Client: The bulkiest side chain in this site is a tryptophan, set in a largely helical surface of a winged helix-turn-helix transcriptional regulator from Rhodocyclales. The binder is a nanobody, numbered sequentially rather than by an antibody scheme.

The target sequence is: MDKTFFALSHPTRRALLERLAGGDLTIGEAADGLGDSPSQITKHVRILESAGLVARRREGRTHRLRFNAGPIDEALGWLGRQRAFWDGRLDALADYLDGQDRRDG

The starting nanobody is: QVQLVESGGGLVQPGGSLRLSCVASGFVSRFAVVNWFRQAPGKEREFVAGVIWSSGSTYYADSVKGRFTVSRDDAKNTVYLQMNSLKPEDTGVYYCKRYELLRNESLWGQGTQVTVSS

Here is the predicted structure of the unmutated complex.
Amino acid sequence: MDKTFFALSHPTRRALLERLAGGDLTIGEAADGLGDSPSQITKHVRILESAGLVARRREGRTHRLRFNAGPIDEALGWLGRQRAFWDGRLDALADYLDGQDRRDG
Amino acid sequence: QVQLVESGGGLVQPGGSLRLSCVASGFVSRFAVVNWFRQAPGKEREFVAGVIWSSGSTYYADSVKGRFTVSRDDAKNTVYLQMNSLKPEDTGVYYCKRYELLRNESLWGQGTQVTVSS
């Protein structure tokens, strides 16, 4: 759970997941146009893998990424049980994710 | 841009039923939470019920448990609120709010009026 929320706290990682939700991609395809350096993308992918949100599969000399939604579904289930979340404090969660983004940076 | 439109409100007698709809147009994802809120004149807006889109899990305020049911239709990007055994205290403007997790964005609909009165 903690790894999932940390993984979701950065806009680049959320963008990568949104793209991968549409199908498997190479790292280059998933990162195209995001503006991050190759080393930043590598770090983001490792964070996503550590959270179980991305799995990698080798195709010859190329690696393809696959989105695994399971940890997100678990995190949303946990959030739905929290009173602060259903009382409309979703904006507080949005602020938390933005704050973690700056710390990551 | 995503827009939310509520519909299905109206005038109903105590004990009656209504079904509200919240339709999203534009780009949406399955990693969303849709909540219903209501607001009576002169009162603060309060949470009513909600659904986590990806899992279908639902949750309810104590005041509506057993009387209201939230559901969703993936094909129509629509959330429903089935309201049964309506009481005068259920009167108010009902709003849907959609939070998109991967975009970290929230949207509100314009609301639909529900009036429960003899």

Consultant: All structures and outcomes here are computed, with each change judged from a modelled interface rather than measured. We compare each variant with the incumbent, the best design so far. Swaps are always in the nanobody, and the residues they touch are the target's.

Client: Leu102 in CDR3 rests against the target's Leu17 and Glu18. Does the L102F variant still hold onto the target as well as before?

Consultant: No, it is predicted to hold on far less well. No reliable pose emerges, so contacts cannot explain why. Leucine stays.

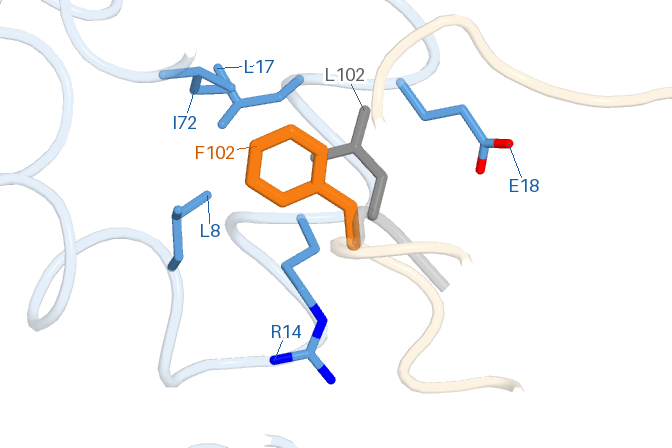
L102F laid onto the earlier pose near Leu17 and Glu18, with the old side chain gray, the new one orange and target residues blue. Throughout, dashed lines are the polar contacts of just the one model drawn; a bond that most other predictions lack is treated as absent in the text.

Client: Phe31 in CDR1 touches Phe67, Ala69 and Ile72, while Tyr59 in CDR2 touches Gly80 and Trp86. Is F31L+Y59V favourable or unfavourable?

Consultant: Strongly unfavourable in the prediction, with no dependable placement. Losing both rings probably removes too much packing surface, though their effects cannot be separated here. Both swaps are dropped.

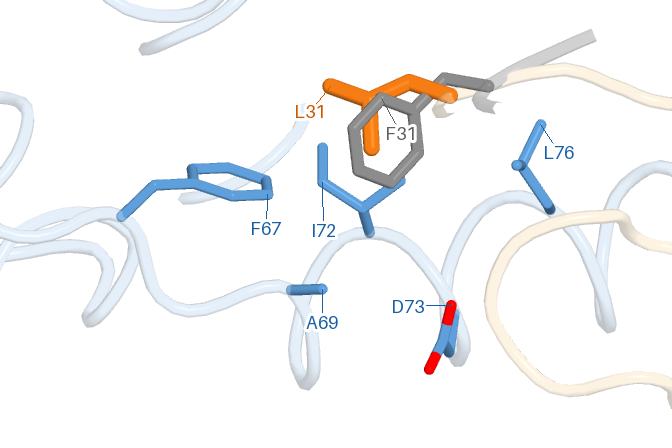
F31L beside the target's Phe67, Ala69 and Ile72.

Client: Ser54 in CDR2 hydrogen-bonds to Asp73. Does the nanobody bind better with S54H?

Consultant: No, predicted binding is worse. Histidine keeps the bond and leans on Asp73, and the nanobody's Val33 and Asn35 reach Trp86. Those gains don't explain the decline, but serine stays.

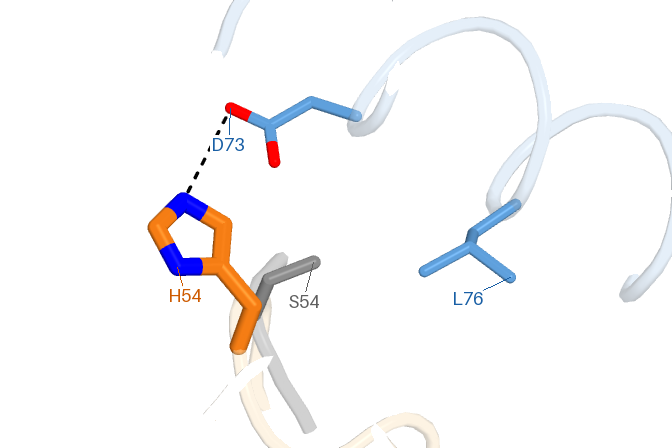
S54H with the target's Asp73 and Leu76.

Client: Val33 in CDR1 sits against Phe85. Is V33I deleterious?

Consultant: No, it is predicted to be advantageous. Isoleucine keeps Phe85 and adds Leu76 and Leu79, while the nanobody's Leu101 gains Ile72. The extra methyl group probably fills space along this hydrophobic surface. This becomes the incumbent.

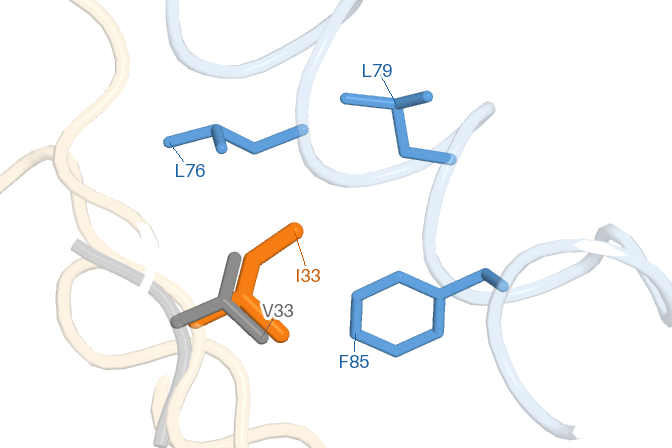
V33I among the target's Leu76, Leu79 and Phe85.

Client: Tyr59 covers Gly80 and Trp86, and Leu101 in CDR3 meets Leu8, Ile72 and Leu76. Does Y59W+L101I hold on as well?

Consultant: Yes, and even better, by prediction. Trp59 keeps the same partners, Ile101 gives up Ile72, and the nanobody's Asn104 loses a hydrogen bond to Asp98. Contacts alone don't explain the improvement or assign the credit. Both swaps carry forward.

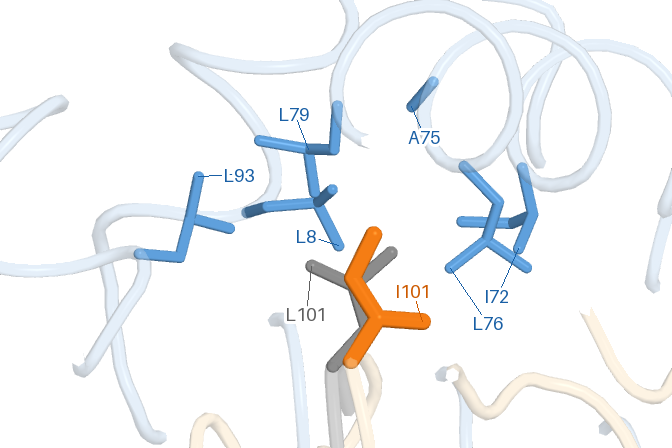
L101I near the target's Leu8, Ile72 and Leu76.

Client: In CDR1, Val28 has no consistent partner and Asn35 only grazes Phe85. Leu102 now touches Leu17. Is V28H+N35W+L102F favourable or unfavourable?

Consultant: Favourable, as computed. Trp35 hydrogen-bonds to the Gly80 backbone and lies against Gly80, Phe85 and Trp86. Phe102 nestles among Leu8, Leu17, Glu18, Phe67 and Ile72, while His28 makes no lasting contact. The nanobody's Phe31 also gains Ala21, Ile33 gains Gly80, and Ile52 gains Gly77.

Since L102F fares badly in the starting design, its ring may need the surrounding changes to seat properly. No single swap can take the credit, and all three enter the incumbent.

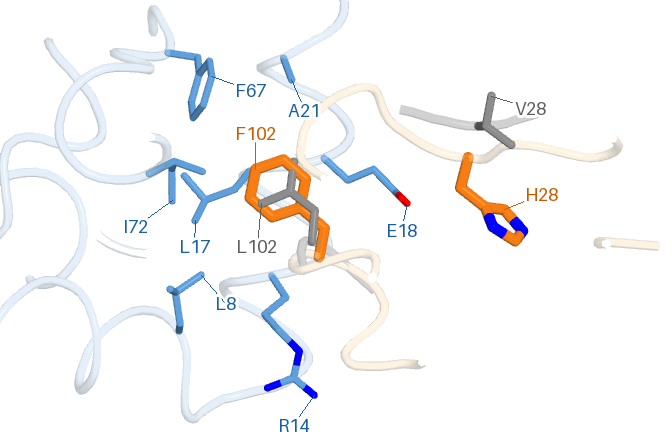
L102F and V28H, with target residues including Leu8, Leu17, Phe67 and Ile72.

Client: Ser54 bonds to Asp73, and Tyr99 in CDR3 leans on Phe85. Is binding better with S54D+Y99V?

Consultant: No, it is predicted to be far worse, and the pose is uncertain. Aspartate could repel Asp73, and valine sacrifices an aromatic contact. Either might be responsible, and neither is kept.

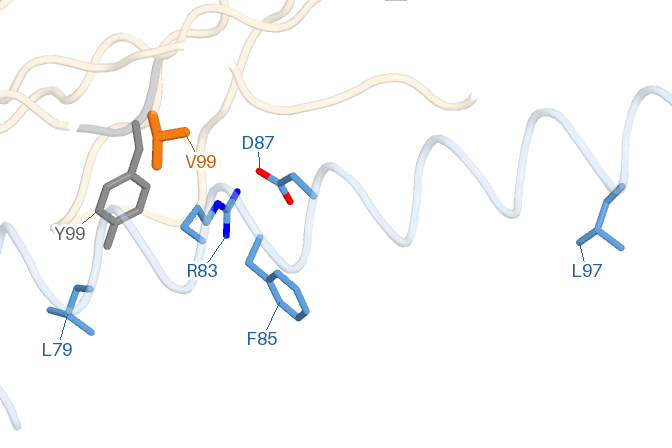
Y99V near the target's Leu79 and Phe85.

Client: Ser55 in CDR2 also touches Asp73. Is S55N deleterious?

Consultant: No, it looks neutral in the model. Asparagine touches the same residue, suggesting that either small polar side chain fits. The incumbent keeps serine.

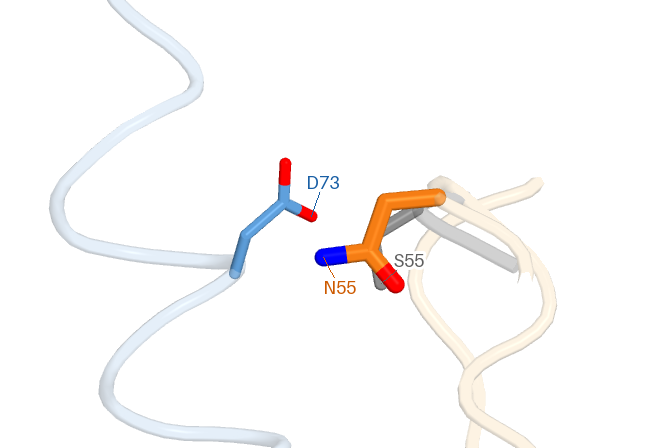
S55N beside the target's Asp73.

Client: Trp59 now lies over Gly80 and Arg81. Does the reversal, W59Y, hold on as well?

Consultant: No, it is predicted to hold on less well. Tyrosine keeps those partners, but Trp35 loses its backbone hydrogen bond, Ile33 loses Gly80, and Phe31 loses Ala21. Glycine leaves the helix backbone exposed, and the broader tryptophan ring may seat better there, steadying the rest of the interface. Trp59 stays.

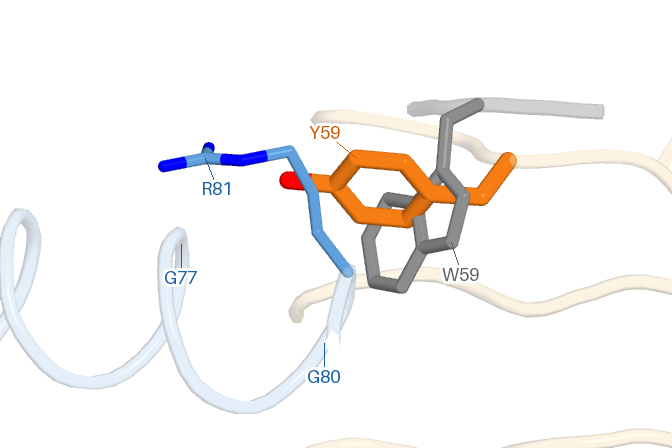
W59Y over the target's Gly77, Gly80 and Arg81.

Client: Lys97 in CDR3 forms a salt bridge with Asp91 in the starting design but has no regular partner in the incumbent. Is K97Q favourable or unfavourable?

Consultant: Unfavourable, the prediction says. Glutamine just brushes Arg83 and Leu90, Trp59 gains a hydrogen bond to the Gly80 backbone, and Ile52 loses Gly77. These shifts offer no clear explanation. Lysine remains.

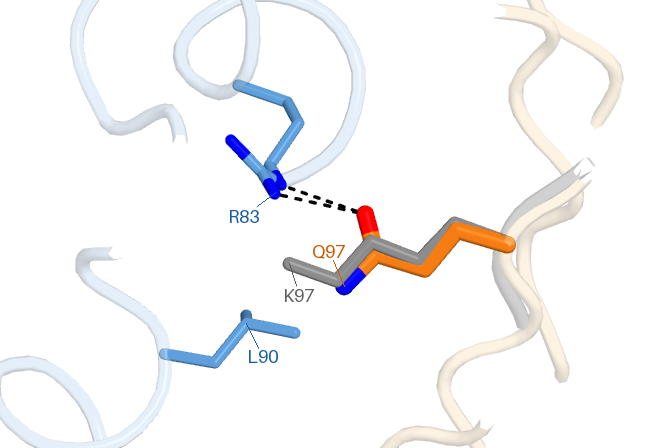
K97Q near the target's Arg83 and Leu90.

Client: Phe31 now spans Ala21, Phe67, Ala69, Ile72 and Leu76. Does the nanobody bind better with F31L alone?

Consultant: No, modelled binding is far worse. Leucine retains only Phe67 and Ile72, and the nanobody's Arg103 stops packing against Glu18. This hollow seems to need the breadth of a ring, so hydrophobicity alone is not enough. Phe31 stays.

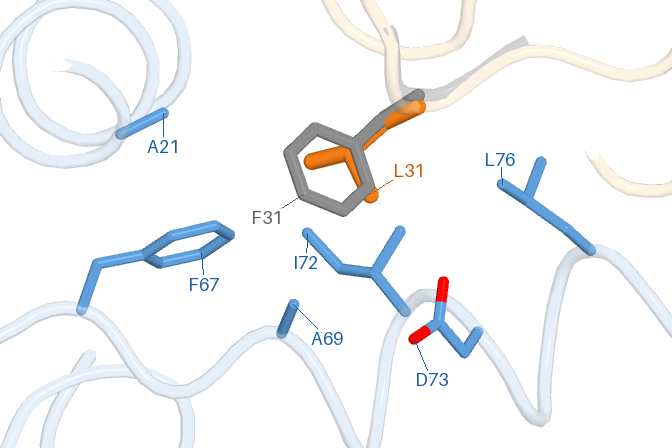
F31L among the target's Ala21, Phe67, Ala69, Ile72 and Leu76.

Client: Tyr99 touches Phe85, and Ile101 touches Leu8 and Leu76. Is Y99S+I101M deleterious?

Consultant: Yes, severely so in the prediction, which finds no convincing pose. Serine removes the ring and methionine is more flexible than isoleucine, so either could loosen the packing. The incumbent stands.

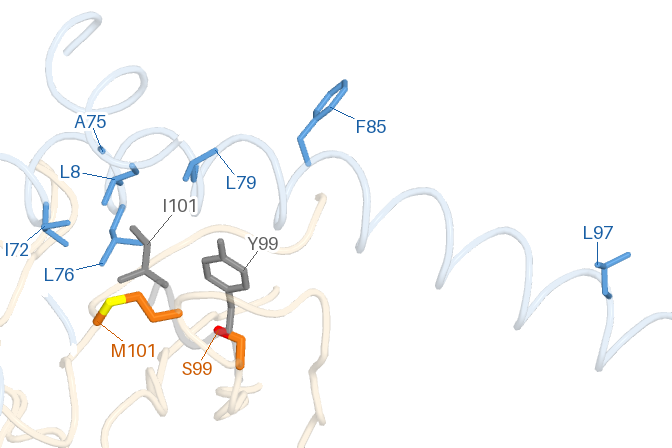
I101M and Y99S near the target's Leu8, Leu76 and Phe85.

Client: Ile33 now meets Leu76, Leu79 and Gly80, and Ser54 still bonds to Asp73. Does I33L+S54D hold on as well?

Consultant: No, its predicted hold is far weaker, with no trustworthy placement. Both variants containing S54D fare badly, which fits charge repulsion. However, it never appears alone, and leucine's different branching could also matter. Both swaps are discarded.

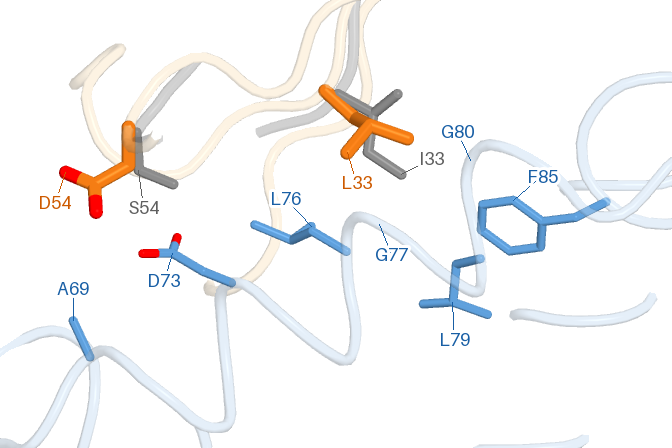
I33L and S54D laid onto the earlier pose near the target's Asp73, Leu76 and Leu79.

Client: Phe102 sits among Leu8, Leu17, Glu18, Phe67 and Ile72. Is F102Y favourable or unfavourable?

Consultant: Strongly unfavourable, as modelled, and the pose becomes unreliable. The only addition is a hydroxyl, which this mostly nonpolar pocket probably cannot fit or satisfy with a hydrogen bond. Phenylalanine stays.

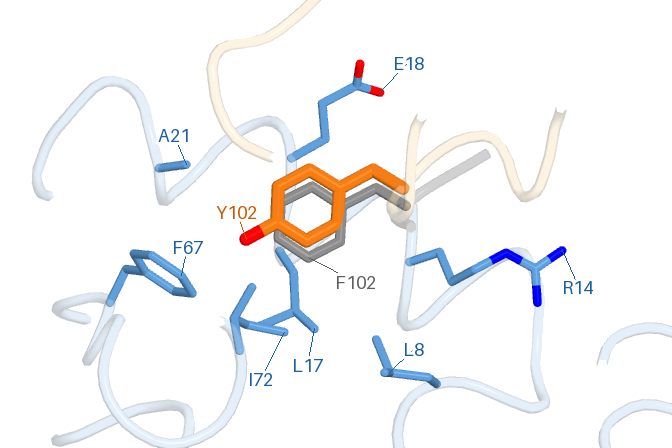
F102Y among the target's Leu8, Leu17, Phe67 and Ile72.

Client: Ile52 in CDR2 lies on Leu76 and Gly77, while Ser106 in CDR3 has no steady partner. Is binding better with I52G+S106T?

Consultant: No, it is expected to be far worse, with no well-defined complex. Glycine removes a packing side chain and may loosen the loop, making it the likelier cause, though threonine cannot be cleared. Neither carries forward.

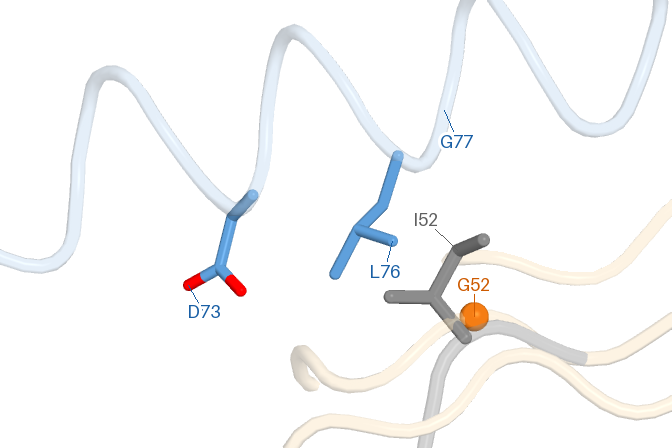
I52G laid onto the earlier pose beside the target's Leu76 and Gly77.

Client: Tyr99 rests on Phe85, Phe102 fills the pocket by Leu8 and Phe67, and Ser106 remains unengaged. Is Y99W+F102L+S106Y deleterious?

Consultant: Yes, it is predicted to be highly deleterious. Trp99 shifts to the target's Leu97, and Leu102 keeps only Leu17 and Glu18. Tyr106 reaches Leu90 and Ala94, hydrogen-bonding to the Leu90 backbone. Ile33 trades Leu79 for Phe85, and Trp59 gains Trp86 and a bond to the Gly80 backbone, but Phe31 loses Ala21 and Leu76. The new contacts apparently cannot repay the lost pocket packing, though no single swap can be blamed. The incumbent is unchanged.

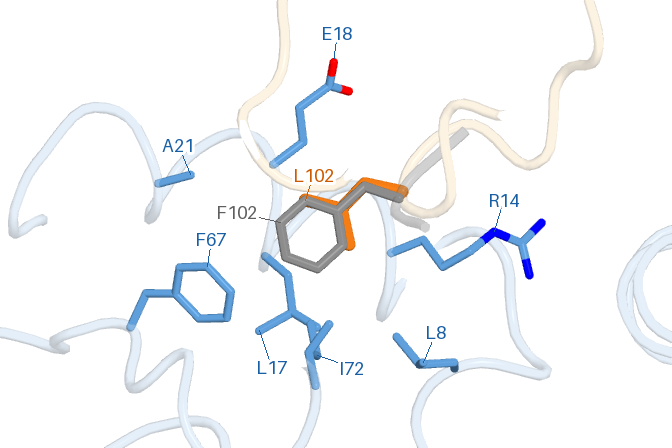
F102L near the target's Leu8, Leu17, Glu18, Phe67 and Ile72.

Client: Which design is best overall?

Consultant: The one carrying V28H+V33I+N35W+Y59W+L101I+L102F. It is predicted to bind far better than the start, with a confidently modelled interface.

Its sequence is: QVQLVESGGGLVQPGGSLRLSCVASGFHSRFAIVWWFRQAPGKEREFVAGVIWSSGSTWYADSVKGRFTVSRDDAKNTVYLQMNSLKPEDTGVYYCKRYEIFRNESLWGQGTQVTVSS

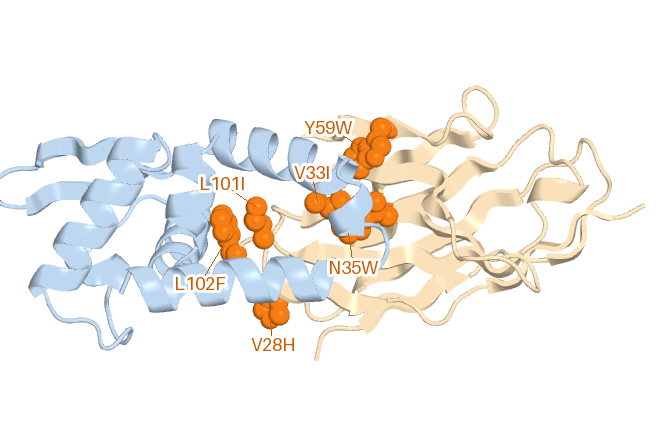
The final complex, with the target pale blue, the nanobody pale orange and side chains that differ from the start as orange spheres.

Client: What does this target want from a binder?

Consultant: The predictions favor close-fitting hydrophobic side chains over neighbouring patches. Around the target's Leu8, Leu17, Phe67 and Ile72, they favor Phe31 and, in the improved background, Phe102. Along Leu76, isoleucines at binder positions 33, 52 and 101 supply the packing, with direct evidence strongest at 33.

Around Gly80, Phe85 and Trp86, the favored design uses broad rings: Trp35 with its backbone hydrogen bond, Trp59 and Tyr99, supported by framework Phe37 and Phe47. At the polar edges, small, uncharged Ser54 bonds to Asp73, and Arg103 forms a salt bridge with Glu18.

The predictions argue against shrinking the rings at 31 or 59, adding a hydroxyl at 102, or introducing His54 or Gln97. Asp54, Gly52 and replacements for Tyr99 are also suspect, though seen only in combinations. Extra contacts alone do not ensure better predicted binding, and a swap that fares poorly in one background may fit in another.